# Designing a nanobody against a GRAM domain-containing protein

The surface covered by the nanobody was built mainly from beta strands and their adjoining loops, where aromatic side chains lay among charged ones. It belonged to a GRAM domain-containing protein from Bacillales, and the sequence used may represent just one domain. Every structure and outcome described here came from computational prediction, with nothing measured at the bench.

Target sequence: MTWLAAQPYYKVQREVSGLEQKTVVHDRTMYLYPDKIATERRQFPIGDVFDMSYRKMGGEGGMLYFHTKQGVYSYMVKDDPRNFIGAFKELVAGK

Starting nanobody: EVQLVESGGGLVQPGGSLTLSCAASGFTISDDTMAWYRQAPGKKRELVAGISAEGRTKYMDSVKGRFTISRDNAKNSVYLQMNSLRAEDTAVYYCATVVSRPLGGSIVPFSLWGQGTLVTVSS

Backbone model:
Amino acid sequence: MTWLAAQPYYKVQREVSGLEQKTVVHDRTMYLYPDKIATERRQFPIGDVFDMSYRKMGGEGGMLYFHTKQGVYSYMVKDDPRNFIGAFKELVAGK
Amino acid sequence: EVQLVESGGGLVQPGGSLTLSCAASGFTISDDTMAWYRQAPGKKRELVAGISAEGRTKYMDSVKGRFTISRDNAKNSVYLQMNSLRAEDTAVYYCATVVSRPLGGSIVPFSLWGQGTLVTVSS
């Protein structure tokens, strides 16, 4: 199945091993398909997502937000996701 | 401090109309996606209507043609005009957005929700 757009995102997890605590960064990619957006742990039917927005954090990177029927979901991104958002908005604007 | 405050809820007969208002304070809404969600007793919260910073709107199917979302950036407010109300529209209505605030020397974005306003549609 061919995706229409892809967007790298990452997750930051605090891991504890014995007496040690450390921060681990996991790189992931989300994919836009004609009928859904696929992330590592969740798939969003296109009809459930009404908008996407981006907020730059201090420093580099920021947060990509999905505004959905169930609420707002956030994903940490290193680069401005304008192309992914643009592809999504073209897809939902019609045909 | 940032805040969204909903108002305009109340008791209305089927077929009636209400206008909900959402006033933002502590930030300006000009660049924000704004949305109304509702939650009826025993049900999950669901999107009713959304409006992008550019003014593009989206509605759940059951309210299309009856509800209208609008924004007034000069008054820092969002509205939901509800016409032809039905018993199934009974719910607590919430206004929501995403904001950015300084926190500990950093800029931190988070979701912001109002306290809700009750709409009851009953004979």

In the starting model, all three of the binder's variable loops (CDRs) met the target. In CDR1, Asp32 formed a salt bridge with target Arg55, while Thr33 lay against target Phe50, Asp51 and His67. Glu54 of CDR2 paired with target Lys89, and Val98 and Pro109 of CDR3 rested on target Tyr65. Framework residues Tyr37 and Leu47 hydrogen-bonded to the target backbone at Thr68 and Lys69, respectively.

Each candidate was made by swapping binder residues in the parent, meaning the best design up to that point. Its swaps were carried forward only if it became the new parent.

1. The first candidate had isoleucine in place of Thr33, glycine in place of Ser52, tyrosine in place of Arg56 and isoleucine in place of Val98. The set was predicted to destabilize the complex greatly, leaving no reliable binding pose. Isoleucine lacks the hydroxyl that let Thr33 hydrogen-bond to target Asp51, a plausible cost, but with all three loops altered no single swap could be blamed.

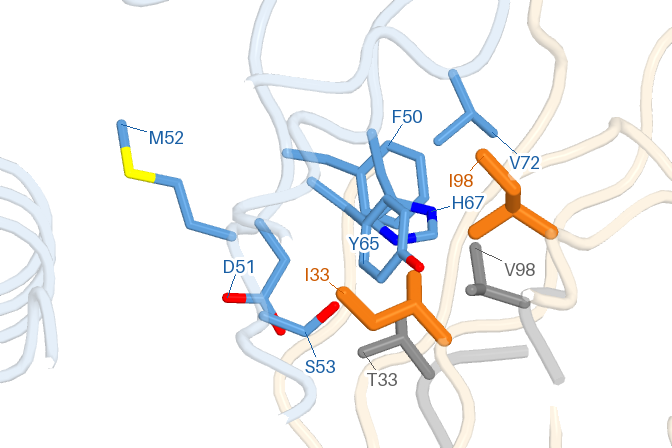
Isoleucine in place of binder Thr33 and Val98, with old side chains gray, new ones orange and target residues, including Phe50, Asp51, Tyr65 and His67, blue. In every panel, a dashed line is a polar contact in that particular model; only those that persist from model to model count as bonds in the text.

2. Serine in place of Ala53, glycine in place of Arg101, arginine in place of Ser106 and proline in place of Ser111 were together predicted to stabilize the complex, and this candidate became the parent. In CDR3, Ser111 had only grazed target Val72, whereas proline packed against both that residue and target Tyr65, suitable partners for its nonpolar ring. Arg106 hydrogen-bonded to the backbone of target Gly58, and the unchanged binder Arg56 to that of target Phe50. Positions 53 and 101 made no lasting contact before or after. Any of the gains may have contributed.

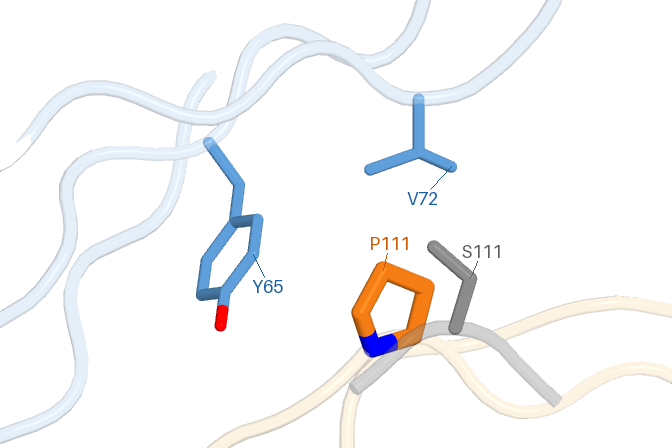
Proline in place of binder Ser111, beside target Tyr65 and Val72.

3. Threonine in place of Val98 was predicted to destabilize the complex. This CDR3 position kept its backbone hydrogen bond to target Arg55 and its packing on target Tyr65, but traded packing against that arginine for another hydrogen bond to it. Since the two side chains are similar in shape, the result suggested that nonpolar contact was worth more here than a hydroxyl.

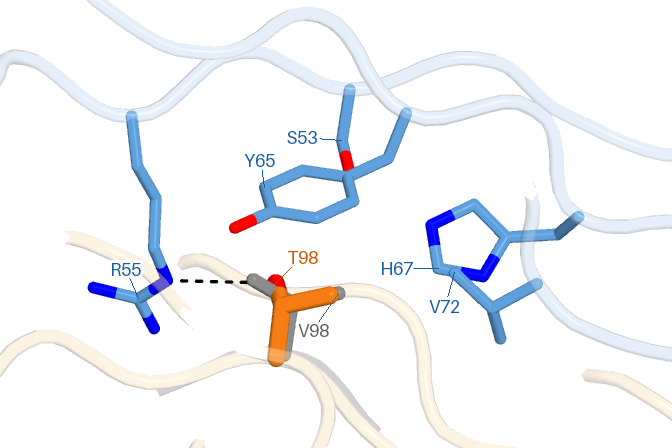
Threonine in place of binder Val98, near target Arg55, Tyr65 and His67.

4. With isoleucine in place of Pro102, the prediction was a more stable complex, and the swap was kept. Neither residue made sustained contact with the target from this CDR3 position. Elsewhere, binder Ser52 now packed on target Asp51 and binder Glu54 on target Lys89, although binder Lys58 drew near the like-charged target Lys69. Removing a rigid proline may have let the binder settle differently, but the contacts offered no direct explanation.

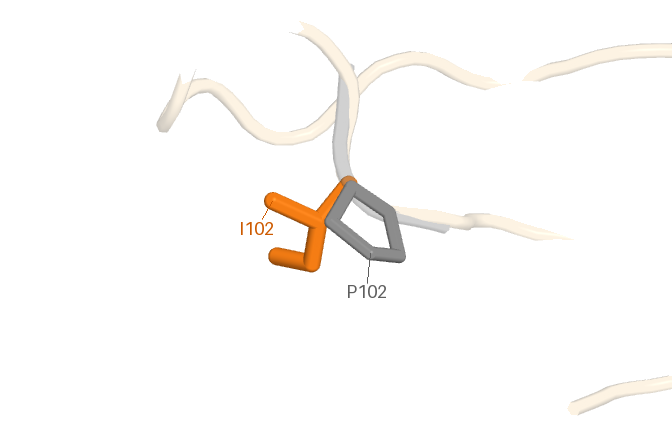
Isoleucine in place of binder Pro102, with no target residue near enough to draw.

5. Arginine in place of Thr33 was predicted to destabilize the complex severely, and the binder could no longer be placed with confidence. Threonine had fitted against target Phe50, Asp51 and His67 while hydrogen-bonding to the aspartate. Although arginine could in principle pair with that acid, it was probably too long for this close-fitting CDR1 site.

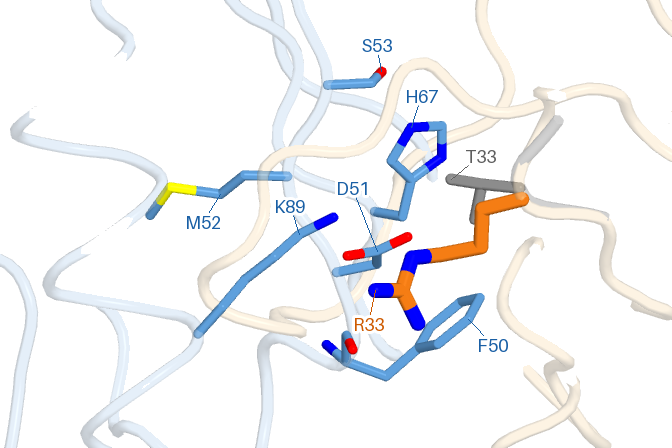
Arginine in place of binder Thr33, laid onto the parent's pose near target Phe50, Asp51 and His67.

6. For tryptophan in place of Ser100, the prediction was a much less stable complex with no dependable pose. The small CDR3 serine had hydrogen-bonded to target Arg55. Tryptophan has no side-chain oxygen to accept such a bond, and its large ring may also have crowded the site.

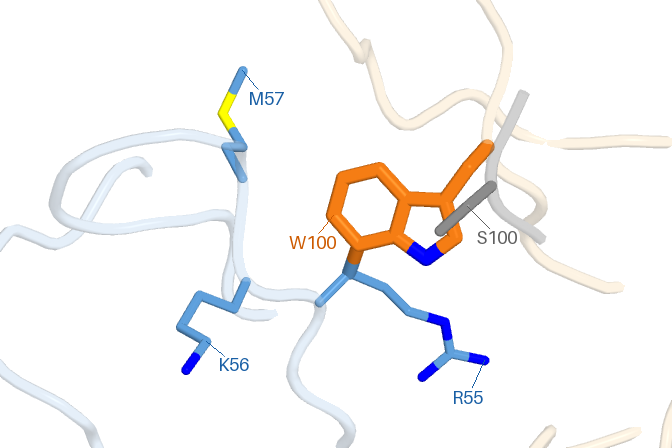
Tryptophan in place of binder Ser100, near target Arg55, Lys56 and Met57.

7. This candidate combined lysine in place of Arg56, glutamate in place of both Val99 and Pro109, and valine in place of Phe110. These were predicted to destabilize the complex greatly, and no clear pose emerged. Pro109 had nestled among target Arg55, Met57, Met63 and Tyr65, a largely nonpolar patch where a carboxylate would probably be costly to bury. Arg56 of CDR2 had formed a salt bridge with target Asp51, which the shorter lysine might not have reproduced.

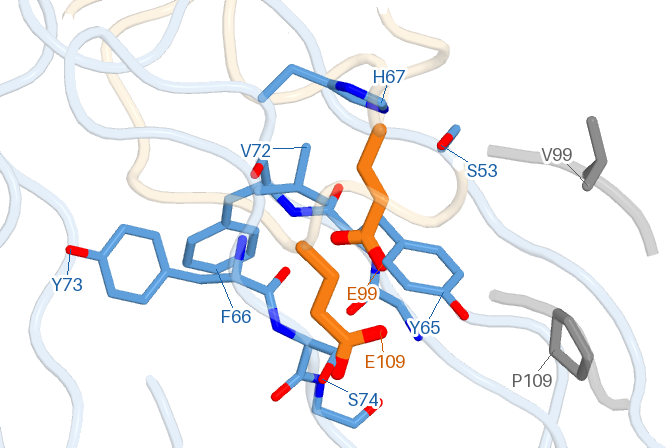
Glutamate in place of binder Pro109 and Val99, laid onto the parent's pose, with target Tyr65, His67 and Val72.

8. Aspartate in place of Ser53, tyrosine in place of both Lys58 and Val98, and threonine in place of Ile107 were predicted to destabilize the complex sharply, leaving its arrangement uncertain. In the parent, binder Ser53 hydrogen-bonded to target Lys89 and, through its backbone, to target Asp51, which might have repelled an aspartate. Val98 sat against target Arg55, Tyr65 and His67, where tyrosine may not have fitted. These possibilities could not be separated.

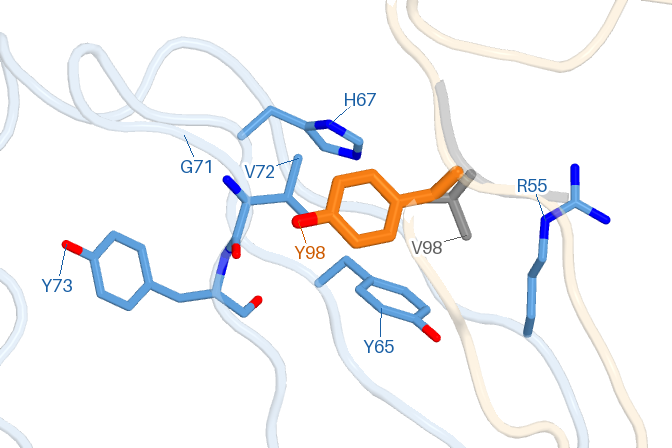
Tyrosine in place of binder Val98, laid onto the parent's pose near target Arg55, Tyr65 and His67.

9. Next came alanine in place of Ser53, proline in place of Ile102, and serine in place of both Arg106 and Ile107. The predicted destabilization was large. Ala53 lost the serine's hydrogen bonds, and the CDR2 packing gained in candidate 4 disappeared. Ser107 retained the bond to target Gly58, as a link between backbones can. Three swaps restored starting residues, so undoing earlier gains probably accounted for some of the loss.

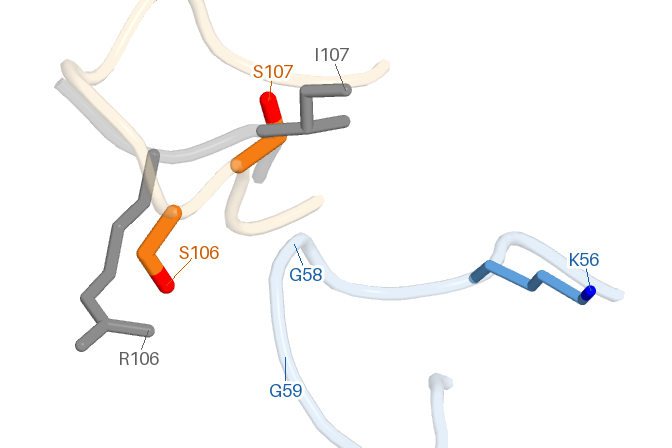
Serine in place of binder Ile107 and Arg106, near target Lys56, Gly58 and Gly59.

10. Aspartate in place of Ser53, histidine in place of both Lys58 and Val98, and valine in place of Pro109 gave a complex predicted to be far less stable, without a trustworthy pose. Lys58 had leaned on target Phe50, while Val98 and Pro109 had both packed on target Arg55 and Tyr65. Disturbing both aromatic patches at once may have left too little to hold the binder.

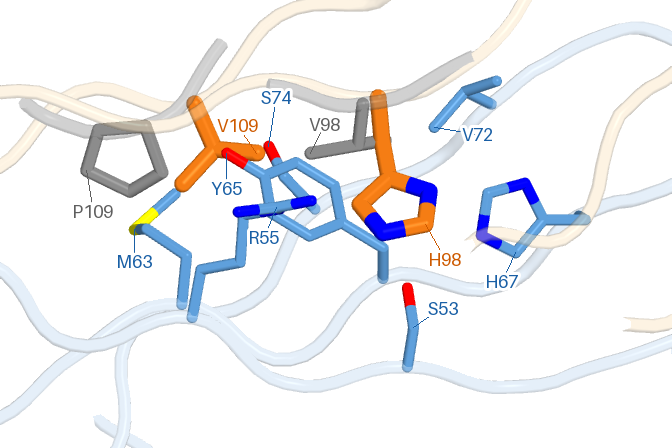
Valine in place of binder Pro109 and histidine in place of Val98, laid onto the parent's pose near target Arg55, Met63 and Tyr65.

11. Valine in place of Thr33, alanine in place of Ser53, phenylalanine in place of Val99 and tyrosine in place of Pro109 were predicted to destabilize the complex greatly. No convincing pose remained. Valine mimics threonine's shape but cannot supply its side-chain hydrogen bond to target Asp51, and the aromatic swaps added bulk near target Arg55. Either effect could have mattered.

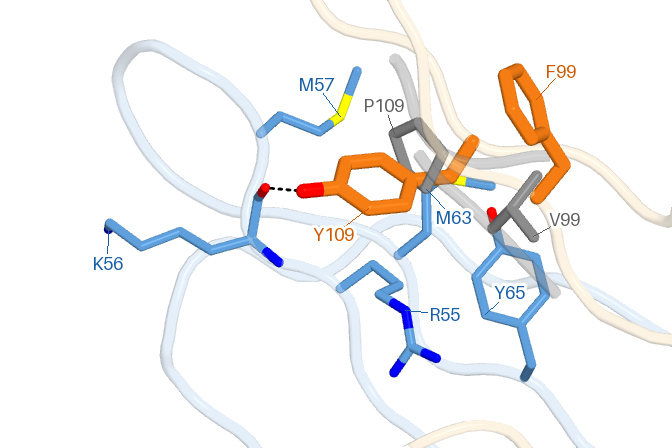
Tyrosine in place of binder Pro109 and phenylalanine in place of Val99, near target Arg55, Met57, Met63 and Tyr65.

12. This candidate carried leucine in place of Ser53, tryptophan in place of Arg56, glutamate in place of Ser100 and glutamine in place of Pro109. A steep loss of stability was predicted, and the pose was unresolved. Tryptophan removed the charge that had paired with target Asp51, and glutamine put a polar group where proline had met target Met57 and Met63. Any attraction between Glu100 and target Arg55 apparently did not compensate.

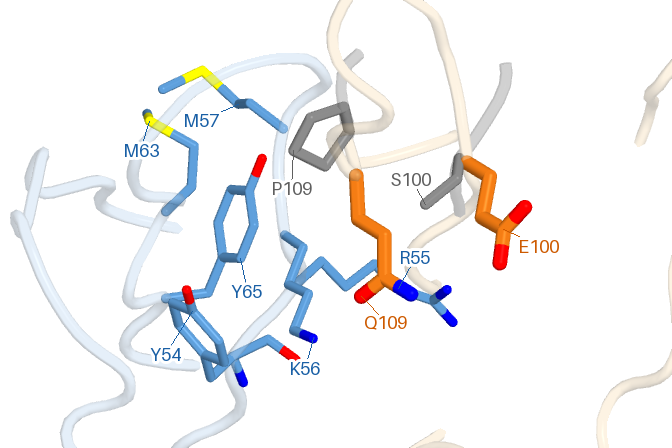
Glutamine in place of binder Pro109 and glutamate in place of Ser100, laid onto the parent's pose near target Arg55, Met57 and Tyr65.

13. Tyrosine in place of Pro109, this time alone, was predicted to destabilize the complex severely, with no reliable placement of the binder. Proline had packed among target Arg55, Met57, Met63 and Tyr65, its backbone hydrogen-bonded to the last of these. Its compact ring probably both filled the site and held CDR3 in shape, which a larger ring on a freer backbone would not do.

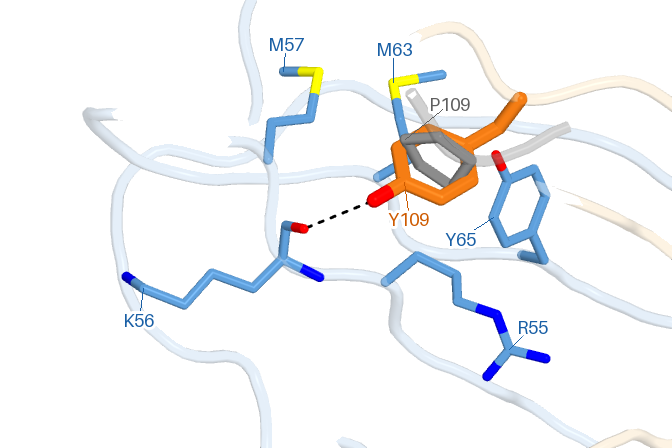
Tyrosine in place of binder Pro109, near target Arg55, Met57, Met63 and Tyr65.

14. Isoleucine in place of Ser53 was predicted to stabilize the complex, making this candidate the parent. The CDR2 position gave up its hydrogen bonds to target Asp51 and Lys89 and merely brushed the aspartate, and binder Ser52 lost its packing there. However, binder Asp32 gained a hydrogen bond to the target's own Ser53, framework Trp113 packed on target Gly71, and binder Lys58 was no longer close to target Lys69. The benefit seemed to come from an adjustment across the interface.

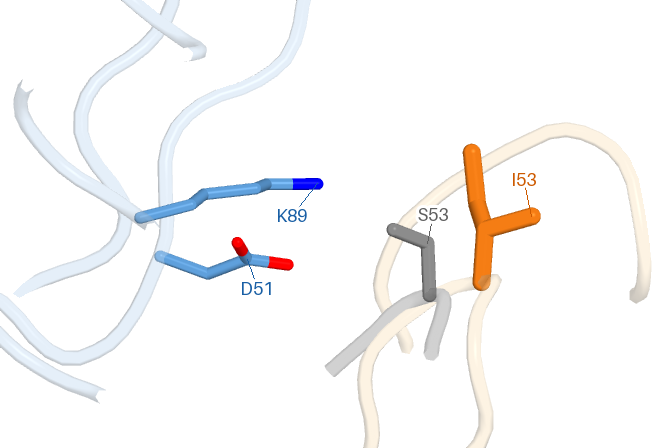
Isoleucine in place of binder Ser53, near target Asp51 and Lys89.

15. With glutamine in place of Val99, the complex was predicted to be less stable. Both side chains made only glancing contact with target Arg55, so the contacts did not explain the difference. The branched valine may have helped to shape CDR3.

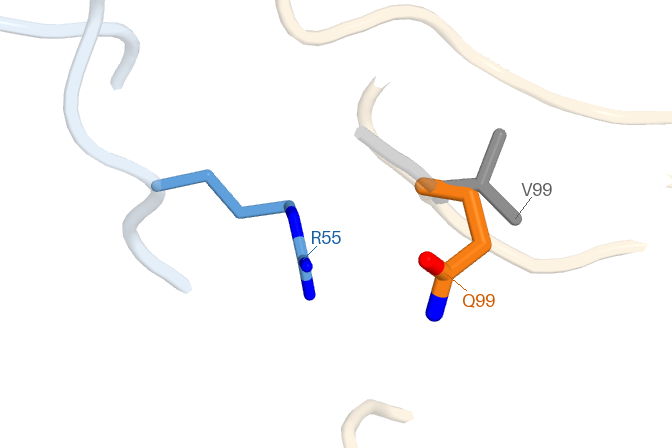
Glutamine in place of binder Val99, beside target Arg55.

16. Asparagine in place of Gly50, valine in place of Ile51, leucine in place of Pro109 and arginine in place of Phe110 were predicted to destabilize the complex greatly, leaving no credible pose. The two CDR2 residues had only skimmed target Phe50, whereas both CDR3 residues had made backbone hydrogen bonds to target Tyr65. Losing the proline was a likely contributor, although leucine was not tested alone.

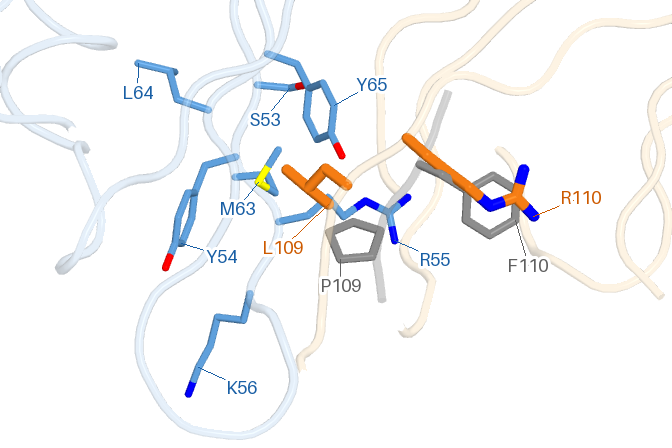
Leucine in place of binder Pro109 and arginine in place of Phe110, laid onto the parent's pose near target Arg55, Met63 and Tyr65.

17. For serine in place of both Asp32 and Phe110, glycine in place of Thr33 and arginine in place of Pro111, the prediction was a strongly destabilized complex of uncertain geometry. Asp32 had paired with target Arg55 and hydrogen-bonded to target Ser53 and His67. The swaps removed that charge, the neighboring threonine side chain and the proline ring on target Tyr65 and Val72, so the damage was probably shared.

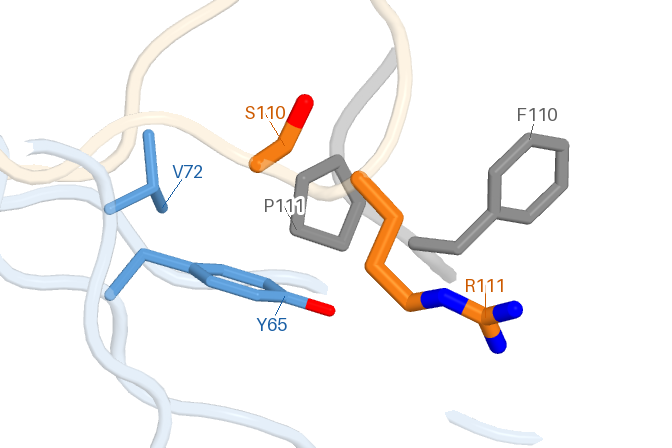
Arginine in place of binder Pro111 and serine in place of Phe110, laid onto the parent's pose near target Tyr65 and Val72.

18. Glycine in place of Met34, leucine in place of Ala35, and arginine in place of both Gly50 and Glu54 were predicted to destabilize the complex heavily. The binder found no well-defined position. Arg54 put a positive charge where glutamate had paired with target Lys89. The other three residues had touched target Phe50 only lightly, but their replacements may have crowded it or disturbed the nanobody's fold.

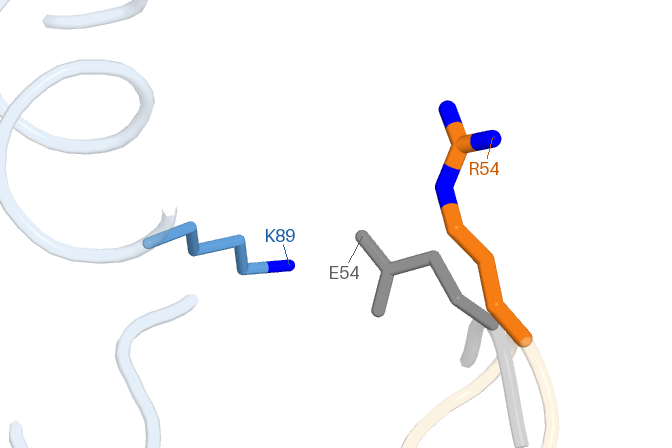
Arginine in place of binder Glu54, laid onto the parent's pose beside target Lys89.

19. Serine in place of Ile53, leucine in place of Gly101, isoleucine in place of Leu103 and alanine in place of Pro111 were predicted to destabilize the complex. Alanine still packed on target Val72 but no longer on target Tyr65, and the other new residues made no persistent contact. Binder Ile107 gained packing on target Met57, apparently too little to compensate. The smaller side chain at 111 and the reversal at 53 were both plausible causes.

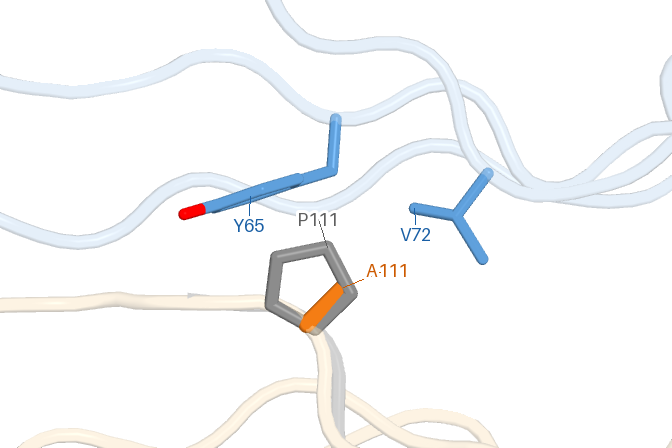
Alanine in place of binder Pro111, beside target Tyr65 and Val72.

The best design was candidate 14, which had a confidently modelled interface and was predicted to form a far more stable complex than the starting nanobody. It carried isoleucine in place of both Ala53 and Pro102, glycine in place of Arg101, arginine in place of Ser106 and proline in place of Ser111.

Final nanobody: EVQLVESGGGLVQPGGSLTLSCAASGFTISDDTMAWYRQAPGKKRELVAGISIEGRTKYMDSVKGRFTISRDNAKNSVYLQMNSLRAEDTAVYYCATVVSGILGGRIVPFPLWGQGTLVTVSS

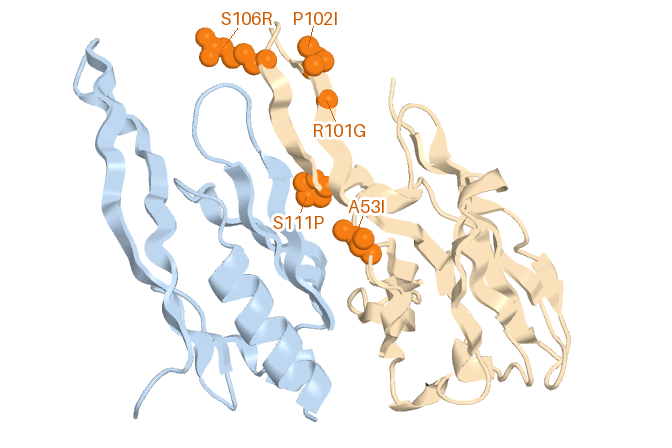
The whole final complex, with the target pale blue, the binder pale orange and side chains that differ from the start as orange spheres.

The predictions favored compact, nonpolar side chains around target Tyr65: valine at binder position 98 and prolines at 109 and 111. They also favored small hydrogen-bonding residues, with Thr33 facing target Asp51 and Ser100 facing target Arg55. Binder Asp32, Glu54 and Arg56 supplied opposite charges for target Arg55, Lys89 and Asp51, respectively, although none was tested alone. Framework Tyr37, Arg45, Leu47 and Trp113, never varied, held the target stretch from Thr68 to Gly71.

Outside these main contacts, the predictions preferred isoleucine at binder positions 53 and 102 and valine over glutamine at 99, probably for indirect reasons. They argued against bulky residues at 33, 100 or 109 and against a polar substitute for Val98, and every candidate that gave up Thr33 or Pro109 was predicted to form a far less stable complex.